User: The target is a secreted protein from Actinomycetes, possibly just one domain of it.

Target sequence: MVVTPDTLIRPRPVNHYRMFLTCYGDEFTYGWHHVDLFVHDELGREVNWVHWTVEADGPEAADASVRREEPDLVRTTPWEHHVSEFGMHYWTAEAAWD

Starting nanobody, numbered sequentially along the chain: QVQLVESGGGSVQAGGSLRLSCAASGTTFSLKFMGWFRQAPGKEREGVAALHTRGSMKYYADSVKGRFTVSLDNAKNTVYLQMNSLKPEDTALYYCAASDKHLGYPLEVEDYDYWGQGTQVTVSA

Modelled complex:
């Protein structure tokens, strides 16, 4: 009997994504309070974006919301504080599956 | 091992609605993502909608956003796909799938280990 290459099990791809959280300060434009999770592939390209609402802005509420909405996700870096061109305060951090 | 059984397929007129169900059994505690894929004749299987089983985030292909809703009943280990405003181009064999892995983008066919046998959805003009 001859075993052919088409009987080999192809290795399953491993997802090599980096994930980034963003949360925002108290700059209200009619109340959209949210956290963003951006997903980048191994080439740094954004391939997905997921978000959820929060009851308060800022890093403390963002951390609580991650524990509530995605308990398997952990923040792996400190929050970095930024101010946009338009004066909006926001924070970014890296996250990973636990 | 995990077994997936789909139900709820059928024929409807354009603009109609259907709800698909997928019951999971076996070692379901290990599942991280569950979702729906579809394959029309002559086309490759494509991701439709998926969810993280241990969280609340959901993912949709652009072609179905706003029309389809994926949901999970953890007590029954059953994932649903509510399909509203159906179009003839939604005609396909719909498959339930599950993965033991955490995924960054959960609509890639190659990332799923367990598959159902499929349920046919036919949408007539």
């Amino acid at each position: 009997m001859v075993v052919t290459p088409d009987t080999l099990i192809r290795p399953r791809p491993v997802n090599h994504y980096r994930m980034f959280l963003t949360c925002y300060g108290d700059e209200f434009t009619y109340g959209w309070h949210h956290v963003d999770l951006f997903v980048h592939d191994e080439l740094g390209r954004e391939v997905n974006w997921v978000h959820w609402t929060v009851e308060a802005d800022g890093p403390e509420a963002a951390d609580a919301s991650v524990r509530r909405e995605e308990p398997d996700l952990v923040r792996t870096t400190p929050w970095e504080h930024h101010v946009s061109e338009f004066g909006m305060h926001y924070w970014t951090a890296e996250a990973a599956w636990d | 091992q995990v077994q997936l059984v789909e139900s709820g397929g059928g024929s409807v007129q354009a603009g109609g609605s259907l709800r698909l169900s997928c019951a999971a059994s076996g070692t379901t505690f290990s599942l991280k993502f569950m979702g729906w894929f579809r394959q029309a004749p002559g086309k490759e299987r494509e991701g439709v909608a998926a969810l993280h089983t241990r969280g609340s985030m959901k993912y949709y292909a652009d072609s179905v956003k706003g029309r389809f809703t994926v949901s999970l009943d953890n007590a029954k280990n059953t994932v649903y796909l509510q399909m509203n405003s159906l179009k003839p181009e939604d005609t396909a064999l719909y498959y339930c799938a599950a993965s033991d892995k955490h995924l960054g983008y959960p609509l890639e066919v190659e990332d799923y280990d367990y598959w159902g046998q499929g349920t046919q959805v036919t949408v007539s003009a």

All structures and binding changes here are computational predictions rather than measurements. What do the binder edits F33L, Y59S and L103M do?

Expert: Predicted binding is about unchanged, so the starting design stays the baseline. Binder positions 33 and 103 lose a ring contact and a backbone hydrogen bond with target W97, and binder H52 loses its bonds to target E70 and D72. New hydrogen bonds from binder S59 and G104 to target N48 may compensate.

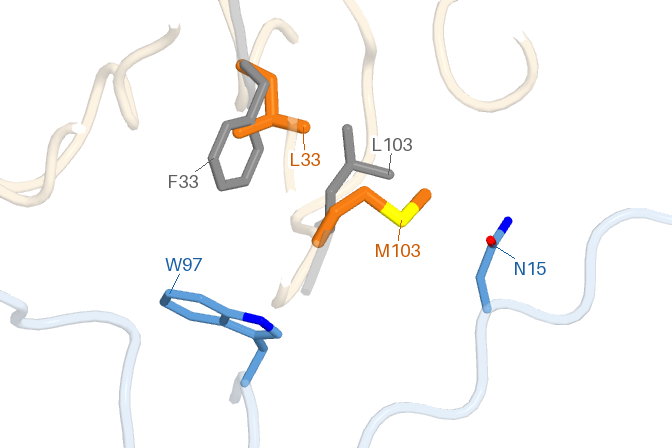
L103M and F33L near target N15 and W97, with old side chains gray, new ones orange and target residues blue. These views use one predicted model apiece and draw its polar contacts as dashes; the text counts only contacts that most of the models share.

User: What about G55A, Y59F, Y105G and D113E?

Expert: This variant is a far poorer predicted binder, with no reliable placement on the target. Y105G removes a ring that rests against target Y17 and N48, a plausible cost, though the edits cannot be separated.

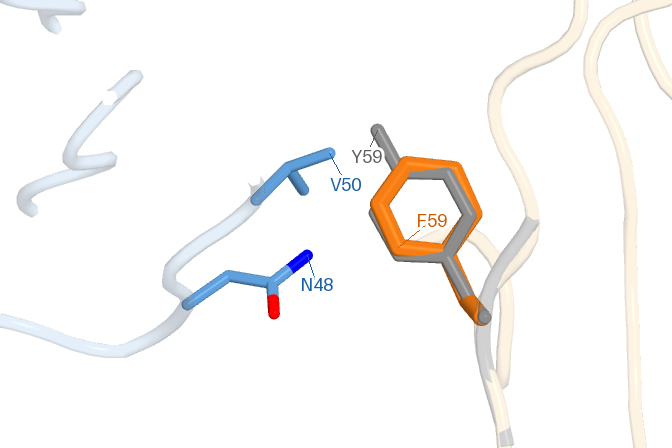
Y59F overlaid on the baseline pose, near target N48 and V50.

User: And G55A, G104F and Y105F?

Expert: They come out far behind in the prediction, leaving the pose uncertain. Both binder glycines skim the target, G55 near E69 and G104 near Y17, so added bulk might crowd the interface.

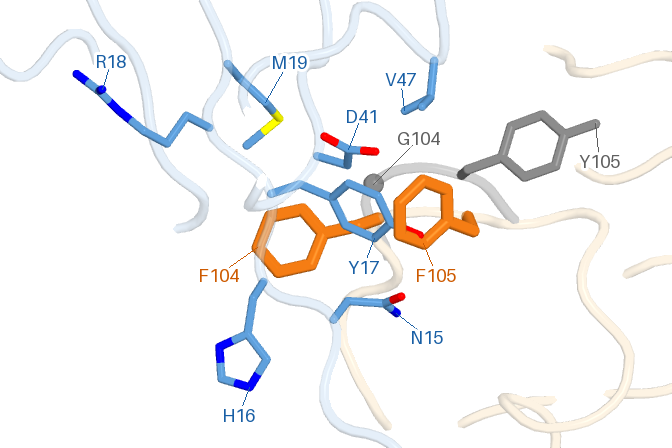
G104F and Y105F overlaid on the baseline pose, near target N15, Y17 and M19.

User: How do H52R and S56T fare?

Expert: The pair is predicted to impair binding greatly, and no dependable complex emerges. In CDR2, H52 hydrogen-bonds to target E70 and D72, and S56 to target E69. Arginine suits acidic partners and threonine keeps the hydroxyl, so these contacts do not explain the result.

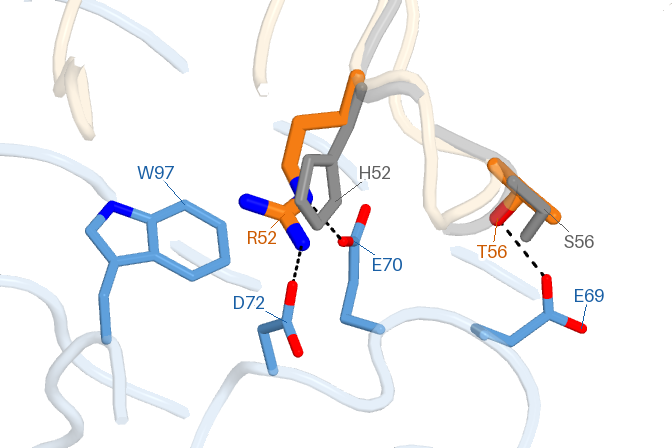
H52R and S56T near target E69, E70 and D72.

User: What happens with F33Y, G104L and Y112R?

Expert: The variant is far inferior by the score and has no settled pose. It alters the CDR1 ring touching target W97 and puts a bulky leucine near target Y17 and V39. Either could disturb the fit.

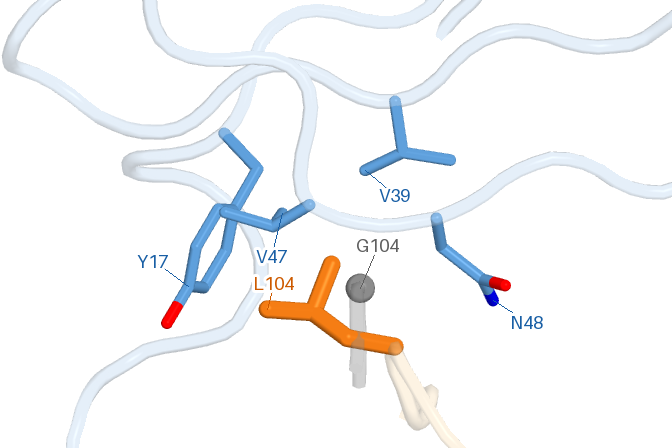
G104L near target Y17, V39 and N48.

User: And L103N with Y112N?

Expert: They make a much poorer predicted binder, whose position is unresolved. Binder L103 bonds to target W97 through its backbone, and Y112 has no lasting target contact, so the cause is unclear. The shape of CDR3 may suffer.

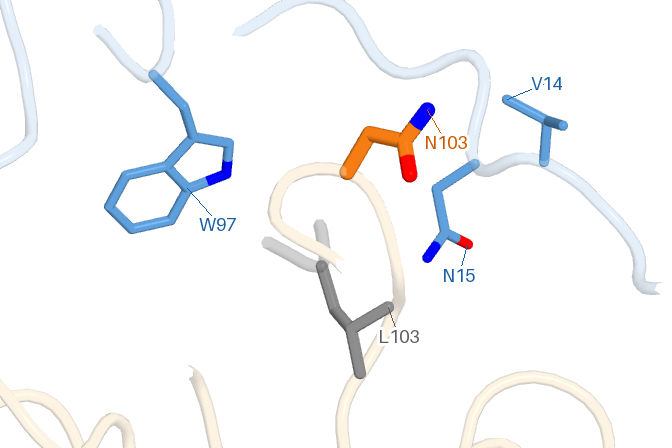
L103N overlaid on the baseline pose, near target V14, N15 and W97.

User: What about R54N, S56K, L103E and Y112T?

Expert: This set falls far behind in the prediction, without a credible pose. It removes the arginine that forms a salt bridge with target D72 and the hydroxyl beside target E69, and both losses may matter.

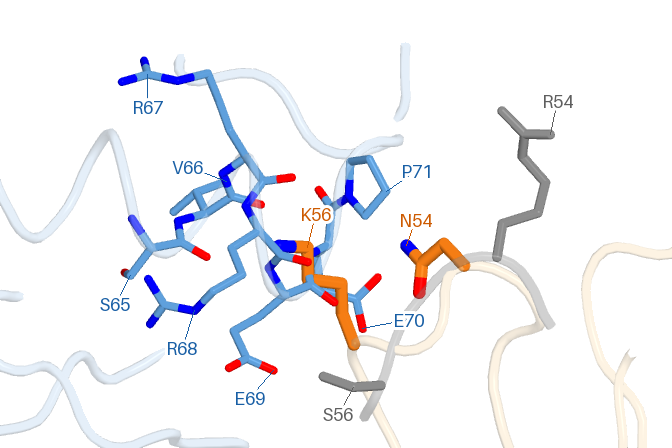
S56K and R54N overlaid on the baseline pose, near target E69, E70 and P71.

User: How about S56T, M57I and H102N?

Expert: The variant is a better predicted binder and becomes the baseline. Binder T56 keeps the bonds to target E69. Binder I57 still lies against target V50, W52 and E70, trading L37 for E69, while binder N102 swaps a hydrogen bond to target D72 for one to the D98 backbone. The pose shifts, and binder Y59 and Y60 gain bonds to target E70 and N48, respectively. The gain cannot be assigned to one edit.

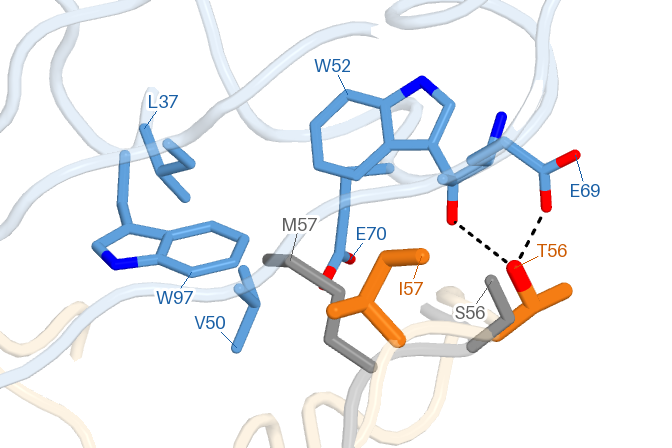
M57I and S56T near target V50, W52, E69 and E70.

User: From there, what do K32E, I57R, G104A and E108D do?

Expert: They are predicted to impair binding severely, and the docking becomes unreliable. I57R brings charge against hydrophobic target V50 and W52, and E108D shortens a side chain that hydrogen-bonds to target Y17. Either might contribute.

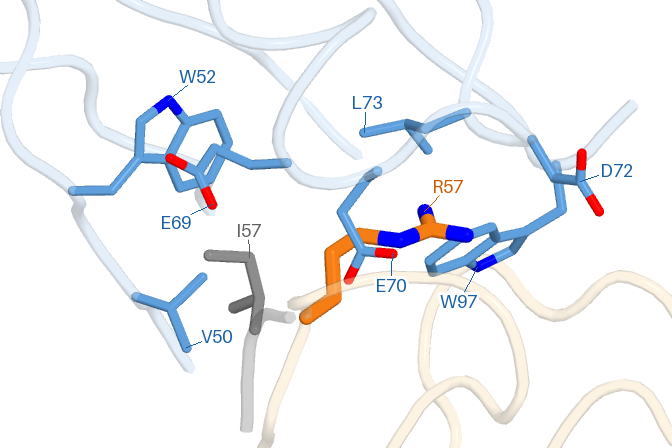
I57R overlaid on the baseline pose, near target V50, W52 and E70.

User: And F33I, G55D, T56D and Y105N?

Expert: By the score this is far inferior, with no convincing complex. The two aspartates could be repelled by target E69 and E70. The binder also gives up the Y105 ring, which covers target Y17, V39, V47 and N48.

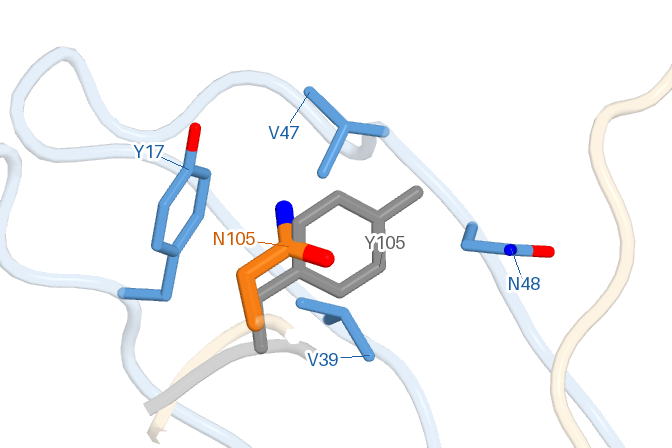
Y105N overlaid on the baseline pose, near target Y17, V39, V47 and N48.

User: What about G55D, Y59T, G104L and L107I?

Expert: The result is a much poorer predicted binder that cannot be placed reliably. Threonine probably cannot span target L37, V50, E70 and W97 as binder Y59 does, and an aspartate again approaches the target's acidic patch.

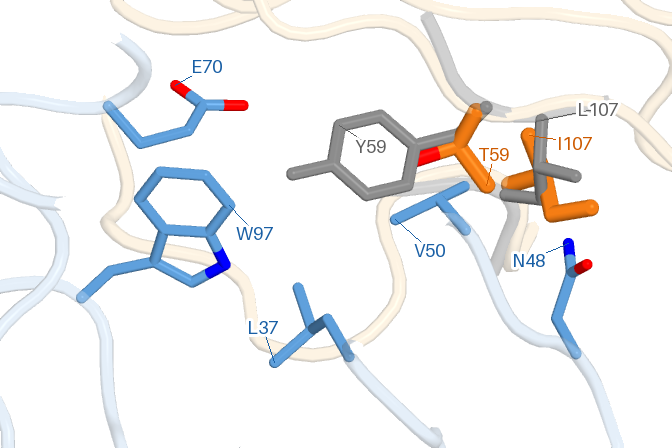
Y59T and L107I overlaid on the baseline pose, near target L37, N48 and V50.

User: How do H52K, I57M, G104A and L107F compare?

Expert: They come out far behind in the prediction, with the pose in doubt. Lysine replaces a ring touching target D72 and W97, while methionine restores the starting residue beside target V50. The contacts single out no cause.

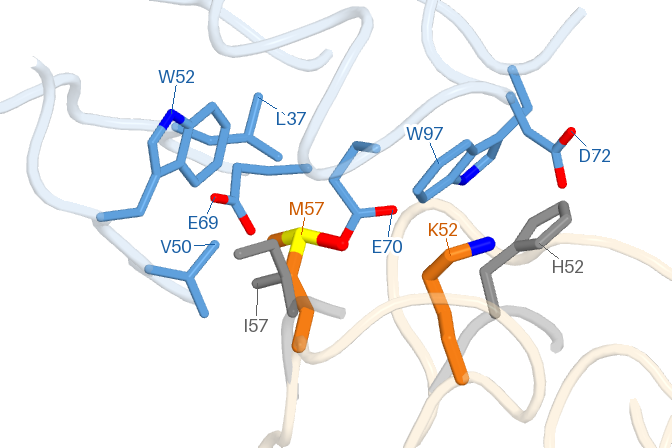
I57M and H52K near target V50, D72 and W97.

User: And F33M, I57K, N102L and E108L?

Expert: These are predicted to impair binding heavily, leaving no trustworthy arrangement. The leucines cannot form side-chain hydrogen bonds with target D98 and Y17, and lysine may be a poor match for target V50 and W52.

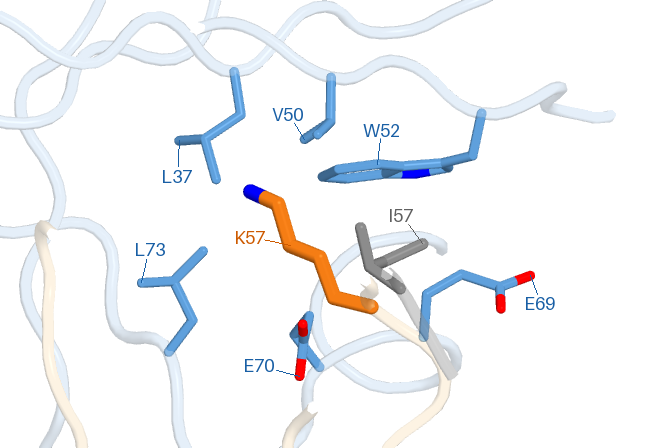
I57K overlaid on the baseline pose, near target V50, W52 and E70.

User: What happens with G55K, T56K and G104F?

Expert: The variant is far inferior by the score and lacks a clear pose. Lysines could complement target E69 and E70, but their bulk, or phenylalanine's beside target Y17 and M19, may outweigh that attraction.

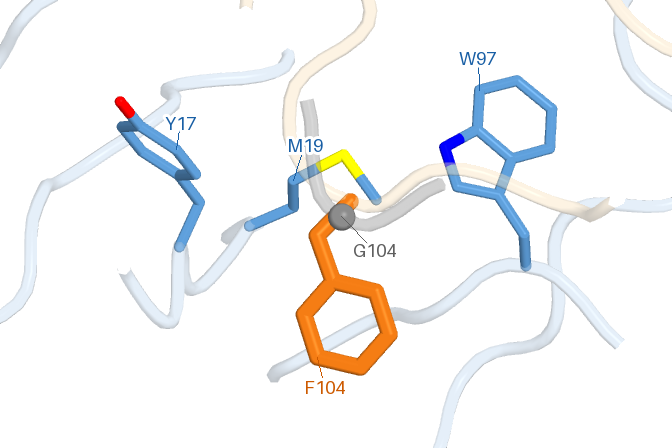
G104F overlaid on the baseline pose, near target Y17, M19 and W97.

User: What about H52R with L103Y?

Expert: The pair comes out ahead in the prediction and is carried into the baseline. Binder R52 turns a hydrogen bond with target D72 into a salt bridge and still touches W97. Binder Y103 meets target V14, while the backbone bond to target W97 passes to binder G104. As the pose shifts, binder E110 pairs with target R12. H52R also appears in an earlier, far poorer variant, so its effect seems to depend on context.

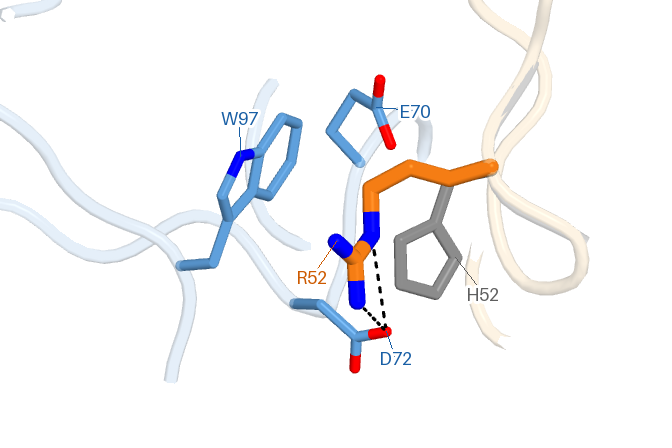
H52R near target E70, D72 and W97.

User: How do R52F, Y105I and L107H fare?

Expert: They give a far poorer predicted binder with an uncertain placement. Phenylalanine cannot form the salt bridge to target D72, and isoleucine lacks the ring and hydroxyl that binder Y105 offers target Y17 and N48. Both are plausible costs.

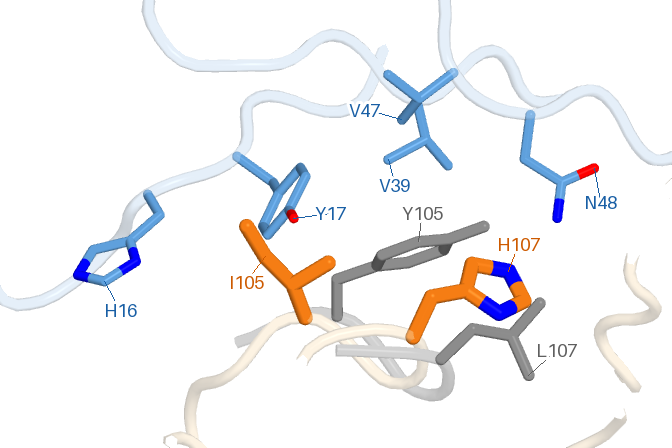
Y105I and L107H overlaid on the baseline pose, near target Y17, V47 and N48.

User: And T56S, S99T, G104A and Y112F?

Expert: This variant is predicted to improve binding and takes over as the baseline. Binder A104 nestles against target Y17 and M19, where glycine made backbone bonds to N15 and W97. The pose moves: binder S56 bonds to target E70 instead of E69, and binder I57 reaches target L37 and W97. Binder positions 99 and 112 still make no consistent contact. The added methyl at 104 may help, but two much poorer variants also contain it.

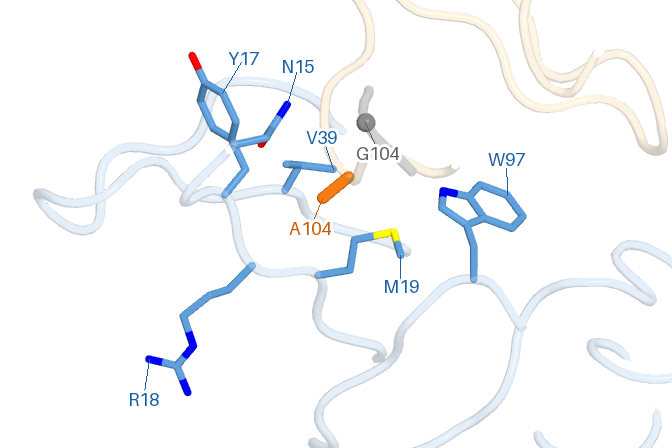
G104A near target Y17, M19 and W97.

User: What do F33Y, R52G, S56A and E110D do?

Expert: They are far inferior by the score, with no dependable pose, so the baseline stands. R52G removes a salt bridge to target D72 and contact with W97, and S56A removes the hydroxyl beside target E70, probably weakening the hold of CDR2.

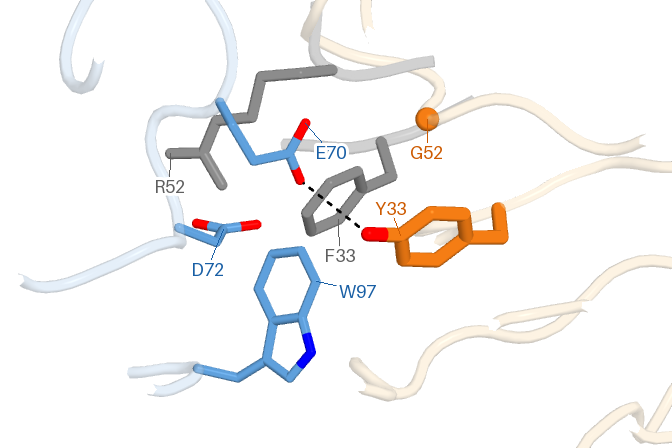
R52G and F33Y near target E70, D72 and W97.

User: Which design is best overall?

Expert: It carries H52R, M57I, S99T, H102N, L103Y, G104A and Y112F, with position 56 back to serine. It is a far better predicted binder than the starting design, and its interface is modelled with confidence.

Final sequence: QVQLVESGGGSVQAGGSLRLSCAASGTTFSLKFMGWFRQAPGKEREGVAALRTRGSIKYYADSVKGRFTVSLDNAKNTVYLQMNSLKPEDTALYYCAATDKNYAYPLEVEDFDYWGQGTQVTVSA

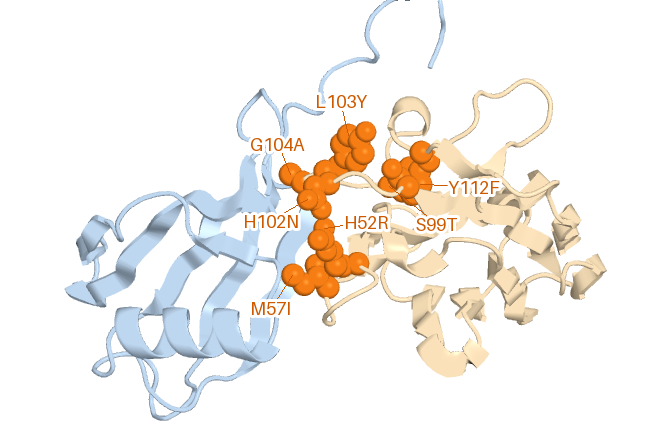
The final complex, with the target pale blue, the binder pale orange and side chains that differ from the start as orange spheres.

User: What does this target want from a binder?

Expert: The predictions favor arginines at binder positions 52 and 54 against target D72, and a small hydroxyl side chain at 56 beside target E69 and E70. They favor hydrophobic contact with target W97 from binder F33 and I57, the latter also covering target L37 and V50. In CDR3, they favor a small residue at 104 and tyrosine at 105 against target Y17, with polar N102, E108 and D111 bonding to target D98, Y17 and N15, respectively.

They disfavor replacing binder G55, charge at 56 or 57, bulk at 104 and losing Y105. Since every variant combines edits, these preferences are inferences from patterns.